Interviewer: Here are the two sequences we start from, beginning with the target, a Stage 0 sporulation protein A homolog from Desulfitibacter, possibly just one domain of it: MTKILVIEDEINISFVLKTFLNEEGYEVVVAENGTKGLSLLQTQLLPDVILLDLKMPGMKGRVVAETIKANERLKRIPIVIISGSFSNSKDFPPKDAYNAYITKPFELLEVLEVIKKLTNHRKNIAI
The binder is a nanobody, numbered straight along its chain: QVQLQESGGGLVQAGGSLRLSCAASGNLSRYYYVGWYRQAPGKEREFVAAIVLSGKTNYADSVKGRFTISRDNAKNTVYLQMNSLKPEDTAVYYCASGLQSYWGQGTQVTVSS

Modelled complex:
């Protein structure tokens, strides 16, 4: 079962993403901030894809993305940025620190298609 | 585009009840998510309750146990039953679909003490 980590502080957004993606057949874990997201990645959670909000209280999403890509164990995990900001904002991580982005407000089918693209390639290689 | 119309607001005494309706002009079942939000004067719009197509619900902590969201796909309508109303529930209530892409006009709820 494909595993997704959602790092998002807005409870309504994380509820909808988890519920929708679970119904689509994904295993979804939610971290309500960047610190808890990184903690989950340290303990036992190796997701197939990370959905990451940039604007969160405390640790910024840019820092989370850069921290993940600097870690040899985690850097290959695809990161999808979810943001209300333009991609040329200083809050955006460098282009080599993420694999796709989705602008708020977003459609759930857009999220699903990005996840399929990023995870189906990995599954096909494993064959 | 879907058009959403809220109704059922009004003036009510503290401890009273109101039922809000969100009627859609299009087929509401095409939208996975419908939520209720509220905005008091001078404050940011805040989440109240949500229901997804499967019937699962979520509530803000401030309304848990007092408010119930429900969905009637045959009537193309989402409801918010509000019980044990408090003066701090006074706000304009909005329904939204498409993860906040489509909004209604709002309905005023005023709870007097």
């Amino acid at each position: 079962m494909t595993k997704i980590l959602v790092i998002e502080d807005e409870i309504n957004i994380s509820f909808v993403l988890k519920t929708f993606l679970n119904e689509e057949g994904y295993e979804v874990v939610v971290a309500e901030n960047g610190t808890k997201g990184l903690s989950l990645l340290q303990t036992q959670l190796l997701p197939d894809v990370i959905l990451l909000d940039l604007k969160m209280p405390g640790m910024k999403g840019r820092v989370v993305a850069e921290t993940i890509k600097a870690n040899e164990r985690l850097k290959r995990i695809p990161i999808v940025i979810i943001s209300g900001s333009f991609s040329n904002s200083k809050d955006f991580p460098p282009k080599d620190a993420y694999n796709a982005y989705i602008t708020k407000p977003f459609e759930l089918l857009e999220v699903l298609e990005v996840i399929k693209k990023l995870t189906n390639h990995r599954k096909n290689i494993a064959i | 585009q879907v058009q959403l119309q809220e109704s059922g607001g009004g003036l009510v005494q503290a401890g009273g009840s109101l039922r809000l309706s969100c009627a859609a002009s299009g087929n509401l079942s095409r939208y996975y998510y419908v939520g209720w939000y509220r905005q008091a004067p001078g404050k940011e719009r805040e989440f109240v309750a949500a229901i997804v197509l499967s019937g699962k619900t979520n509530y803000a902590d401030s309304v848990k146990g007092r408010f119930t969201i429900s969905r009637d796909n045959a009537k193309n309508t989402v409801y918010l039953q509000m019980n044990s109303l408090k003066p701090e529930d006074t706000a304009v209530y909005y329904c939204a679909s498409g993860l906040q892409s489509y909004w209604g006009q709002g309905t005023q709820v005023t709870v007097s003490s």
Where do they meet?

Designer: On the target, along one helix carrying Ile11, Asn12, Ile13, Phe15, Val16, Thr19, Phe20 and Glu23, plus Leu108 and the loop residues Pro105, Phe106 and Glu107. That surface is mostly greasy, with acidic spots at Glu23 and Glu107. The binder covers it with all three CDRs and some framework. Both the structures and the binding effects we discuss are computational predictions, not measurements.

Interviewer: The first round makes two CDR2 mutations, S54T and N58D. What do the old residues do?

Designer: Ser54 hydrogen-bonds to target Glu23, and Asn58 rests against target Phe15. The pair is disfavored by the calculation, so the working design stays as it was. Neither new side chain is placed reliably. A charged Asp probably suits the phenyl ring of Phe15 poorly, but the two changes can't be separated.

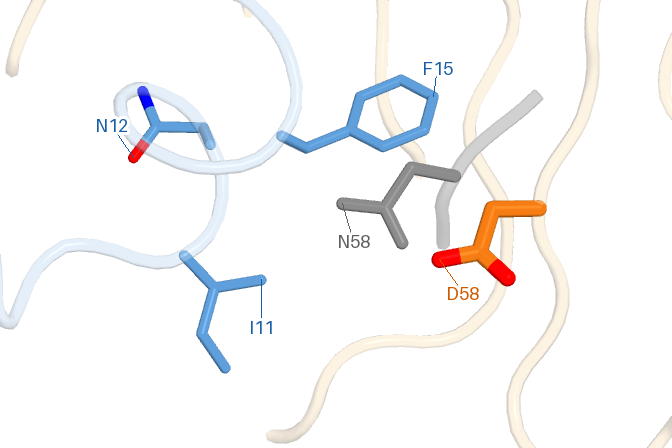
N58D in close-up, with the old side chain in gray, the new one in orange and target residues Ile11, Asn12 and Phe15 in blue. In every panel, a dashed line is a polar contact in that particular model; only those that persist from model to model count as bonds in the text.

Interviewer: Next is S29A, in CDR1. Does Ser29 touch the target?

Designer: Not steadily, and neither does Ala29. The variant ranks level with the working design, which is kept. Binder Tyr33 loses its hydrogen bond to target Asn12 in the model, yet the score hardly moves. A small change away from the interface would be expected to matter little.

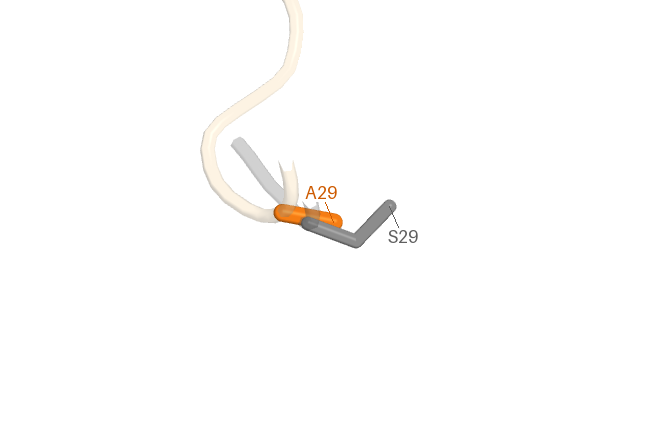
S29A in close-up, with no target residue near enough to be drawn.

Interviewer: R30S, right beside it, removes a positive charge. What was Arg30 doing?

Designer: Nothing lasting at the interface. The mutation is neither favored nor disfavored by the calculation, and Arg30 stays. Ser30 makes no steady contact either, so the charge seems to have had no partner here worth keeping.

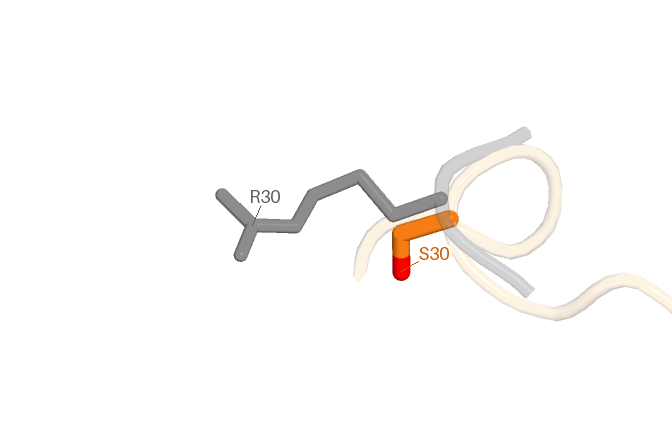
R30S in close-up, with no target residue near enough to be drawn.

Interviewer: Now CDR3, with S101D. What is near Ser101?

Designer: Target Pro105 and Glu107, both touched only lightly. By the score, Asp101 is neither superior nor inferior, so Ser101 remains. The new side chain grazes target Lys104, while neighboring Leu99 gains Ile13 and loses Leu108. An acid near Lys104 but also near Glu107 may gain and lose in equal measure.

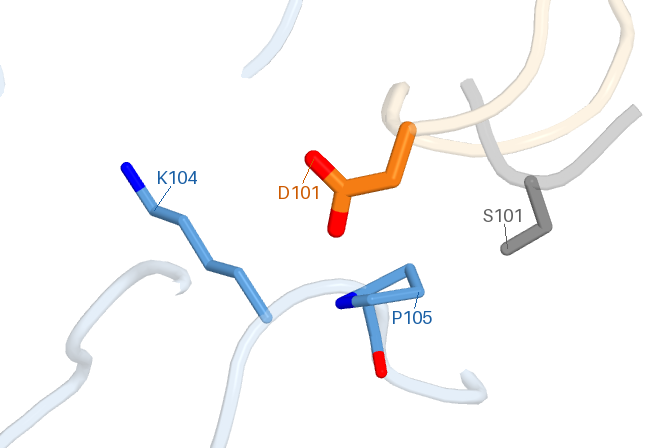
S101D in close-up, the old binder laid onto the new pose, with target residues Lys104 and Pro105.

Interviewer: This round changes two CDR1 tyrosines together, Y32M and Y33L. What is at stake?

Designer: Tyr32 lies against target Val16, Thr19, Phe20, Glu23 and Leu108, and hydrogen-bonds to Glu23 and to the backbone of Phe20. Tyr33 contacts Asn12 and Val16, with a hydrogen bond to Asn12. The double mutant is expected to reduce affinity, and both tyrosines stay. Neither replacement settles into a dependable position. Met and Leu are greasy but can't replace the tyrosines' hydrogen bonds, a likely part of the loss, though the pair doesn't say which position matters more.

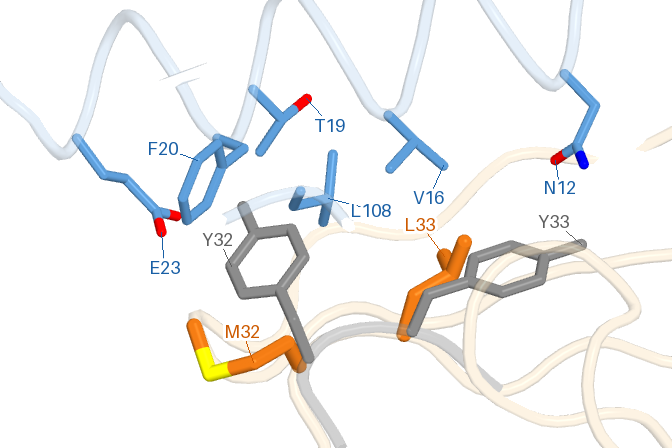
Y32M and Y33L in close-up, the variant laid onto the earlier design's pose, with target residues Asn12, Val16, Thr19, Phe20, Glu23 and Leu108.

Interviewer: L99V trims a greasy CDR3 side chain. What does Leu99 hold?

Designer: Target Val16, Phe106 and Leu108. The mutation ranks far higher, so Val99 enters the working design. It keeps those same three neighbors, and nearby Ser101 now hydrogen-bonds to target Glu107. The smaller side chain may fit the pocket more comfortably, but the contacts alone don't account for so large a gain.

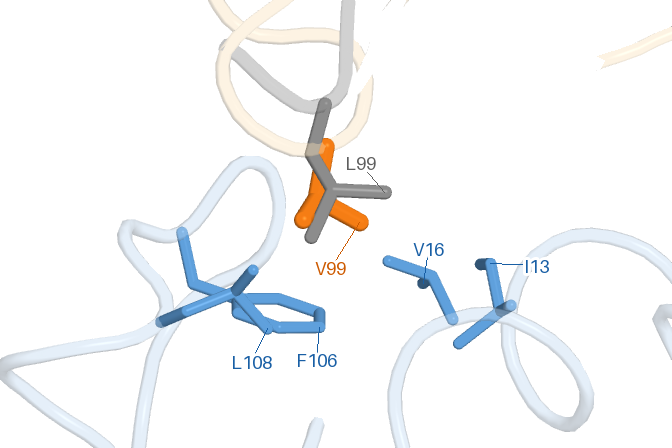
L99V in close-up, with target residues Ile13, Val16, Phe106 and Leu108.

Interviewer: With Val99 in place, Y32M is tried by itself. Has Tyr32's role changed?

Designer: Barely: it still covers Val16, Phe20, Glu23 and Leu108 on the target and keeps both hydrogen bonds. By the score, Met32 is greatly inferior, and Tyr32 is retained. The new side chain has no reliable placement. Since this mutation stands alone, the predicted loss belongs to position 32, probably because Met lacks both the ring and the hydroxyl.

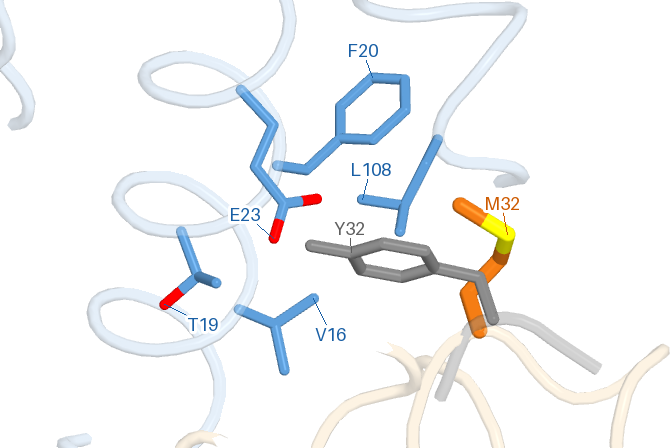
Y32M in close-up, with target residues Val16, Thr19, Phe20, Glu23 and Leu108.

Interviewer: The next pair is Y31I in CDR1 and S101R in CDR3. What do they replace?

Designer: Tyr31 has no steady target contact, while Ser101 hydrogen-bonds to Glu107. Together they are favored by the calculation, and both are carried forward. Ile31 still touches nothing firmly, but Arg101 forms a salt bridge with target Glu107 and lies along Pro105. Gln100 also gains contact with Ile13. Opposite charges meeting at Glu107 are a plausible cause, though the share due to Ile31 is unknown.

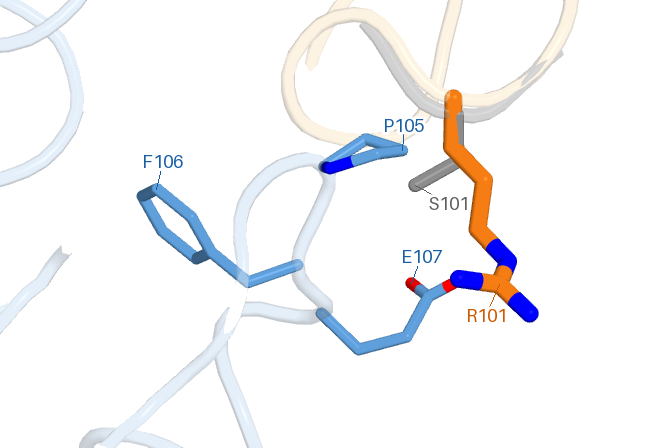
S101R in close-up, with target residues Pro105, Phe106 and Glu107.

Interviewer: Y32R puts a positive charge close to target Glu23. Could that replace what the tyrosine does?

Designer: Tyr32 offers both a ring against Val16, Phe20 and Leu108 and hydrogen bonds to Glu23 and the Phe20 backbone. Arg32 ranks lower, so the tyrosine stays. It only brushes Phe20, Glu24, Leu108 and Leu109, and makes no salt bridge to Glu23. Arg30 does pair with Glu107, but that evidently doesn't compensate. A charged chain is probably a poor substitute for an aromatic ring on this greasy patch.

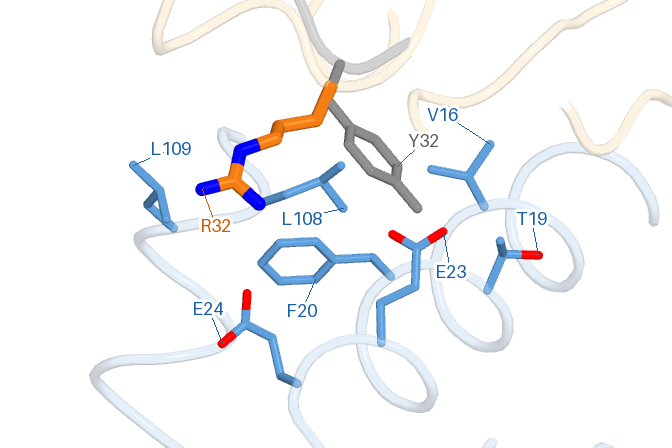
Y32R in close-up, with target residues Val16, Thr19, Phe20, Glu23, Glu24, Leu108 and Leu109.

Interviewer: S54G takes away a whole side chain in CDR2. Is Ser54 still bonded to Glu23?

Designer: Yes, and Gly54 gives that bond up, making no steady contact of its own. Even so, the calculation calls it a tie, and Ser54 is kept. Lys56 also loses its contact with target Thr19. The hydrogen bond from Ser54 apparently adds little to the predicted affinity.

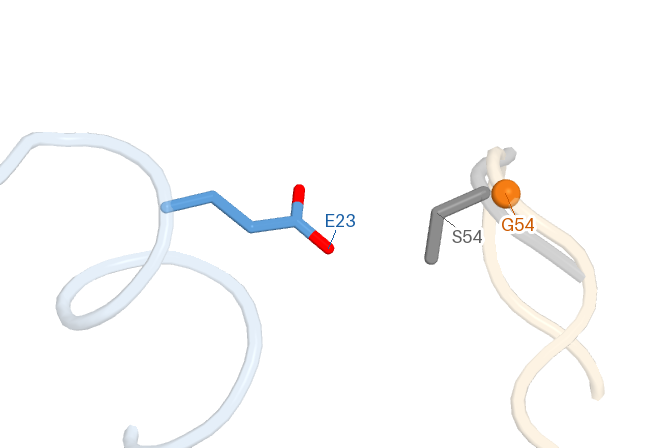
S54G in close-up, with target residue Glu23.

Interviewer: Q100S shortens a CDR3 side chain. What does Gln100 reach?

Designer: Target Ile13. The mutation is expected to reduce affinity severely, and Gln100 stays. Ser100 merely grazes Pro105, and Val99 loses a backbone-to-backbone hydrogen bond with Phe106. Serine is probably too short to reach Ile13, and the loop seems to settle less well around it.

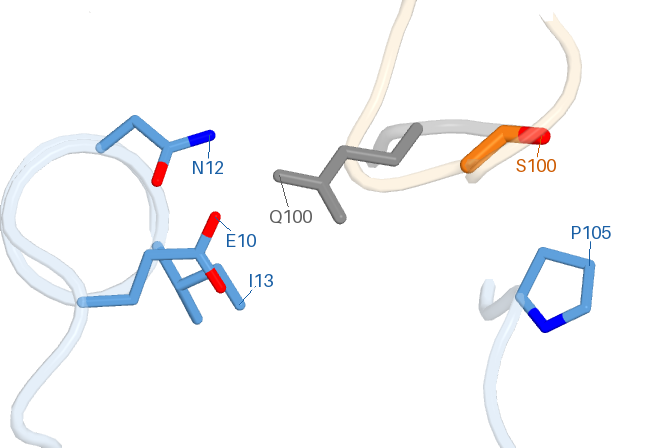
Q100S in close-up, with target residues Glu10, Asn12, Ile13 and Pro105.

Interviewer: R101H swaps the new arginine for a histidine. What would it have to preserve?

Designer: The salt bridge to target Glu107 and the contact with Pro105. It ranks far lower, and Arg101 remains. His101 has no steady contact, Val99 loses both Leu108 and its backbone bond to Phe106, and Gln100 lets go of Ile13. Histidine is shorter and often uncharged, so it is likely a weaker partner for Glu107.

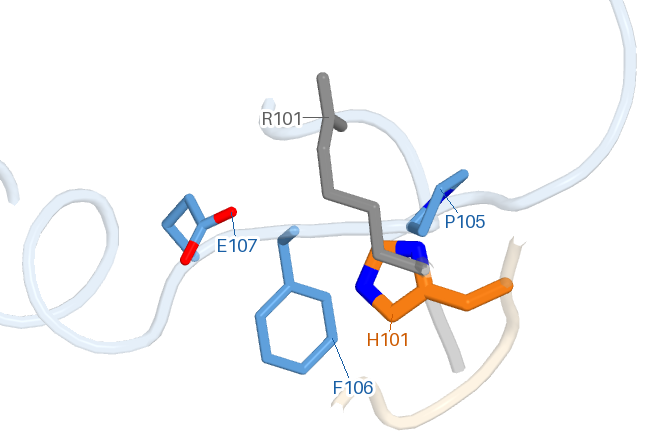
R101H in close-up, with target residues Pro105, Phe106 and Glu107.

Interviewer: G98V and V99I both add bulk to CDR3. What is there now?

Designer: Gly98 lightly touches Phe106 and Glu107. Val99 sits against Val16, Phe106 and Leu108, with the backbone bond to Phe106. The pair is strongly disfavored by the calculation, so neither is adopted. Ile99 keeps Phe106 and adds Glu107, but loses Val16, Leu108 and the backbone bond, while Val98 makes only glancing contacts. The added bulk may crowd the loop, though which residue does the harm is unresolved.

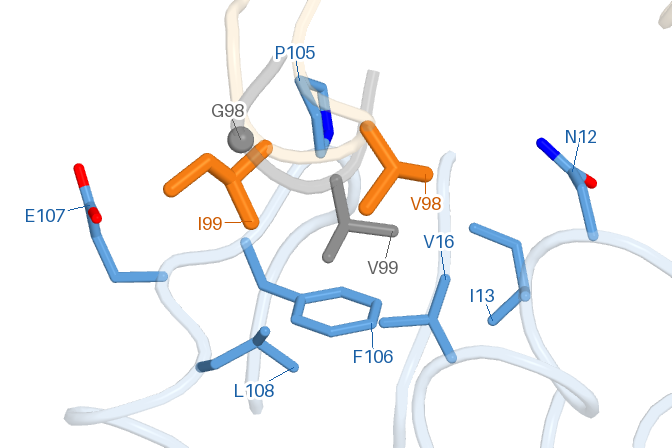
G98V and V99I in close-up, with target residues Asn12, Ile13, Val16, Pro105, Phe106, Glu107 and Leu108.

Interviewer: Y32L offers a purely greasy side chain at position 32. Does it cover the same ground?

Designer: Only part of it. Tyr32 spans Val16, Phe20, Glu23 and Leu108, with its two hydrogen bonds. By the score, the leucine is inferior by a wide margin, and Tyr32 stays. Leu32 lies on Phe20, Leu108 and Leu109, but can't hydrogen-bond to Glu23 or the Phe20 backbone. Grease alone seems insufficient here.

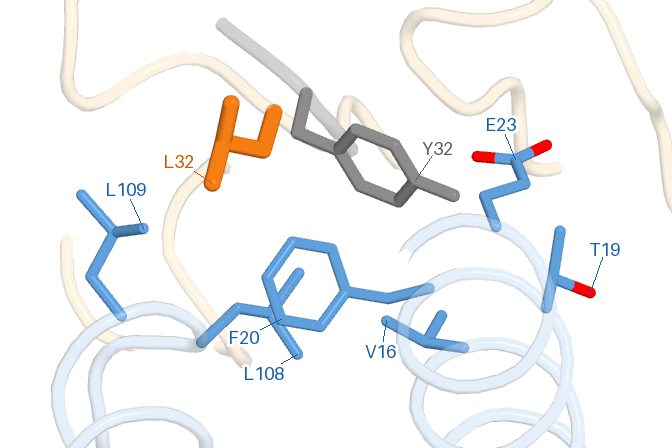
Y32L in close-up, with target residues Val16, Thr19, Phe20, Glu23, Leu108 and Leu109.

Interviewer: Q100E keeps the length at position 100 but adds a negative charge. What happens to the Ile13 contact?

Designer: Gln100 rests on Ile13, whereas Glu100 only skims Asn12, Ile13 and Pro105. Yet the mutation ranks higher, and Glu100 joins the working design. Phe47 loses Ile11 and Ala50 loses Phe15, so the modelled contacts don't explain the gain.

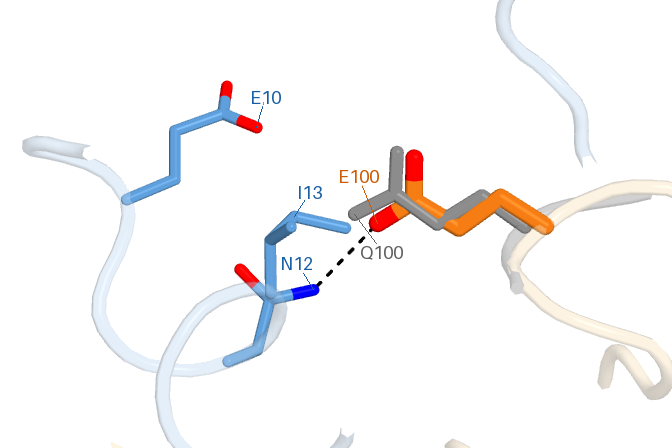
Q100E in close-up, with target residues Glu10, Asn12 and Ile13.

Interviewer: Two aromatic mutations come next, Y59W in CDR2 and V99Y in CDR3. What do they start from?

Designer: Tyr59 only skims Ile11, while Val99 holds Val16, Phe106 and Leu108. The pair is expected to reduce affinity, and both old residues stay. Tyr99 gains Asn12 and Ile13 and keeps the backbone bond to Phe106, but loses Leu108; Trp59 has no firm contact. Tyr32 also loses Val16. A large ring at 99 may displace its neighbors, though the pair leaves that open.

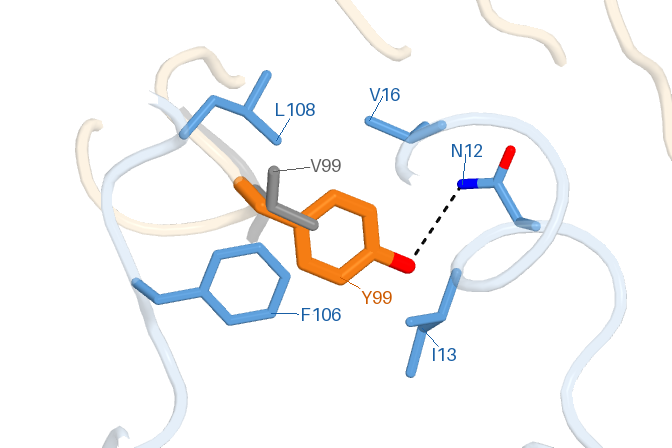
V99Y in close-up, with target residues Asn12, Ile13, Val16, Phe106 and Leu108.

Interviewer: E100Q and Y102H are now tried together. What does Tyr102 contribute?

Designer: A hydrogen bond to target Glu107, while Glu100 has only its light contacts. The double mutant ranks far lower, leaving Glu100 and Tyr102 in place. Neither Gln100 nor His102 holds the target steadily, and Val99 loses Leu108. Losing the Glu107 hydrogen bond may contribute, but the two effects aren't isolated.

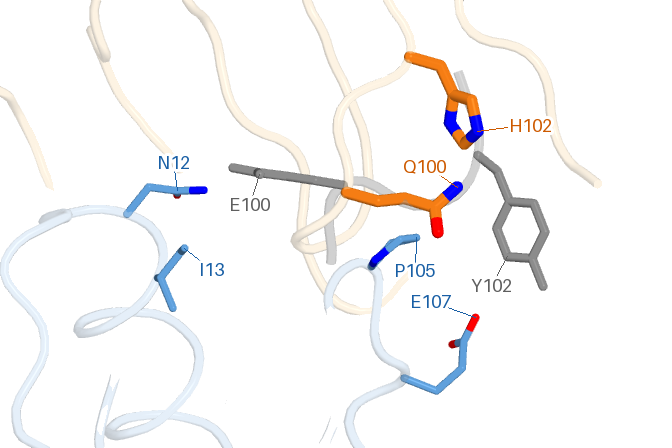
E100Q and Y102H in close-up, with target residues Asn12, Ile13, Pro105 and Glu107.

Interviewer: V99K and R101F move the positive charge from 101 to 99. Can Lys99 take over?

Designer: It does form a salt bridge with Glu107, the partner Arg101 had, and Phe101 stays on Pro105. Still, the calculation heavily disfavors the exchange, and Val99 and Arg101 are kept. Val99's contacts with Val16, Phe106 and Leu108 vanish, as does Tyr102's bond to Glu107. A charged lysine is probably ill suited to that greasy spot.

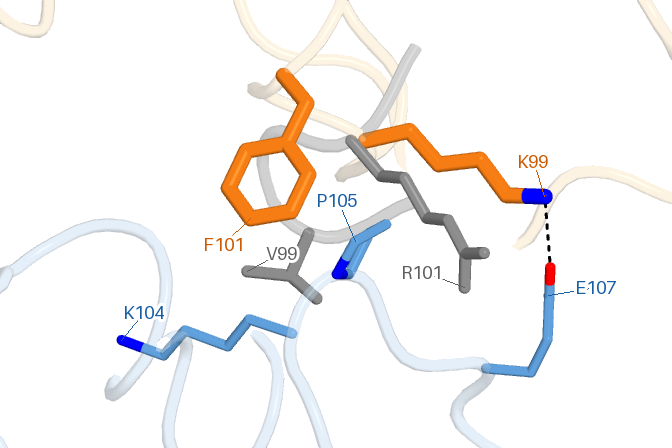
V99K and R101F in close-up, the old binder laid onto the new pose, with target residues Lys104, Pro105 and Glu107.

Interviewer: Then Y33E in CDR1 with N58F in CDR2. What do the originals touch?

Designer: Tyr33 lies on Val16, and Asn58 on Phe15. Together the mutations are much inferior by the score, so neither is taken. Glu33 touches Phe15 and Val16, and Phe58 reaches Phe15 and Thr19, but the whole pose shifts and Tyr32 loses Glu23 packing and its bond to the Phe20 backbone. An acid against greasy residues is a likely problem, though Phe58 could share the blame.

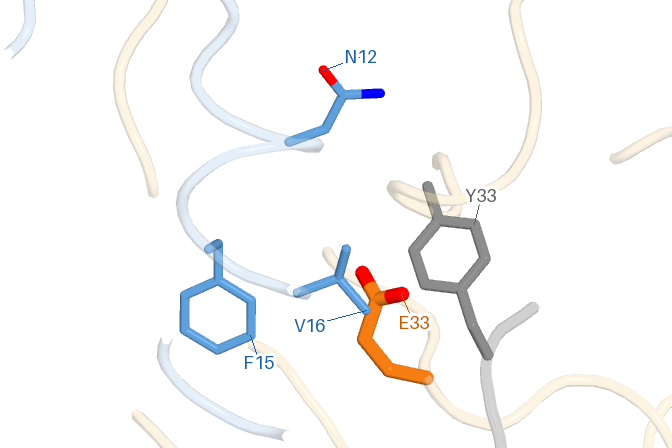
Y33E in close-up, with target residues Asn12, Phe15 and Val16.

Interviewer: Which design stands at the end?

Designer: The one carrying Y31I, L99V, Q100E and S101R, which ranks far higher than the start: QVQLQESGGGLVQAGGSLRLSCAASGNLSRIYYVGWYRQAPGKEREFVAAIVLSGKTNYADSVKGRFTISRDNAKNTVYLQMNSLKPEDTAVYYCASGVERYWGQGTQVTVSS

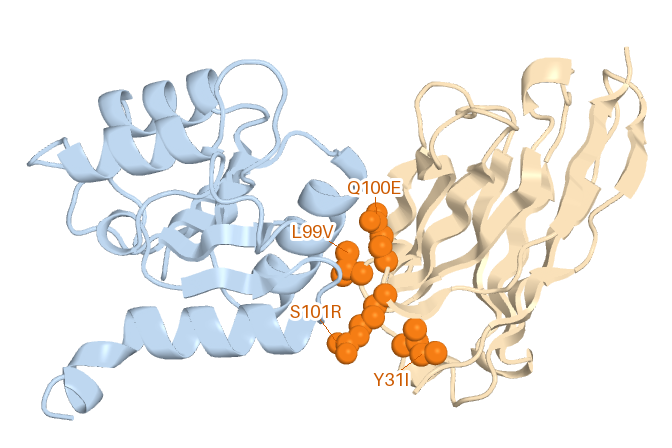
The whole final complex, with the target in pale blue, the binder in pale orange and the side chains that differ from the start as orange spheres.

Interviewer: So what does this target want from a binder?

Designer: The predictions favor a tyrosine at 32, where a ring meets Val16, Phe20 and Leu108 and hydrogen bonds reach Glu23 and the Phe20 backbone; Met, Leu and Arg all rank lower there. At 99 they favor a compact, greasy valine over leucine. Ile, Tyr and Lys also fall short, but only in pairs. At 101, arginine suits Glu107 and clearly outranks histidine. At 100, Glu ranks above Gln, and Gln well above Ser, for reasons the contacts leave unclear.

Keeping Tyr33, Asn58 and Tyr102 looks prudent, though their replacements were only tested in pairs. Positions 29, 30 and 54 tolerate the single changes tried, and the value of Ile31 is unsettled. The things to avoid are losing the ring at 32, shortening 100 to serine, and giving up the positive charge facing Glu107.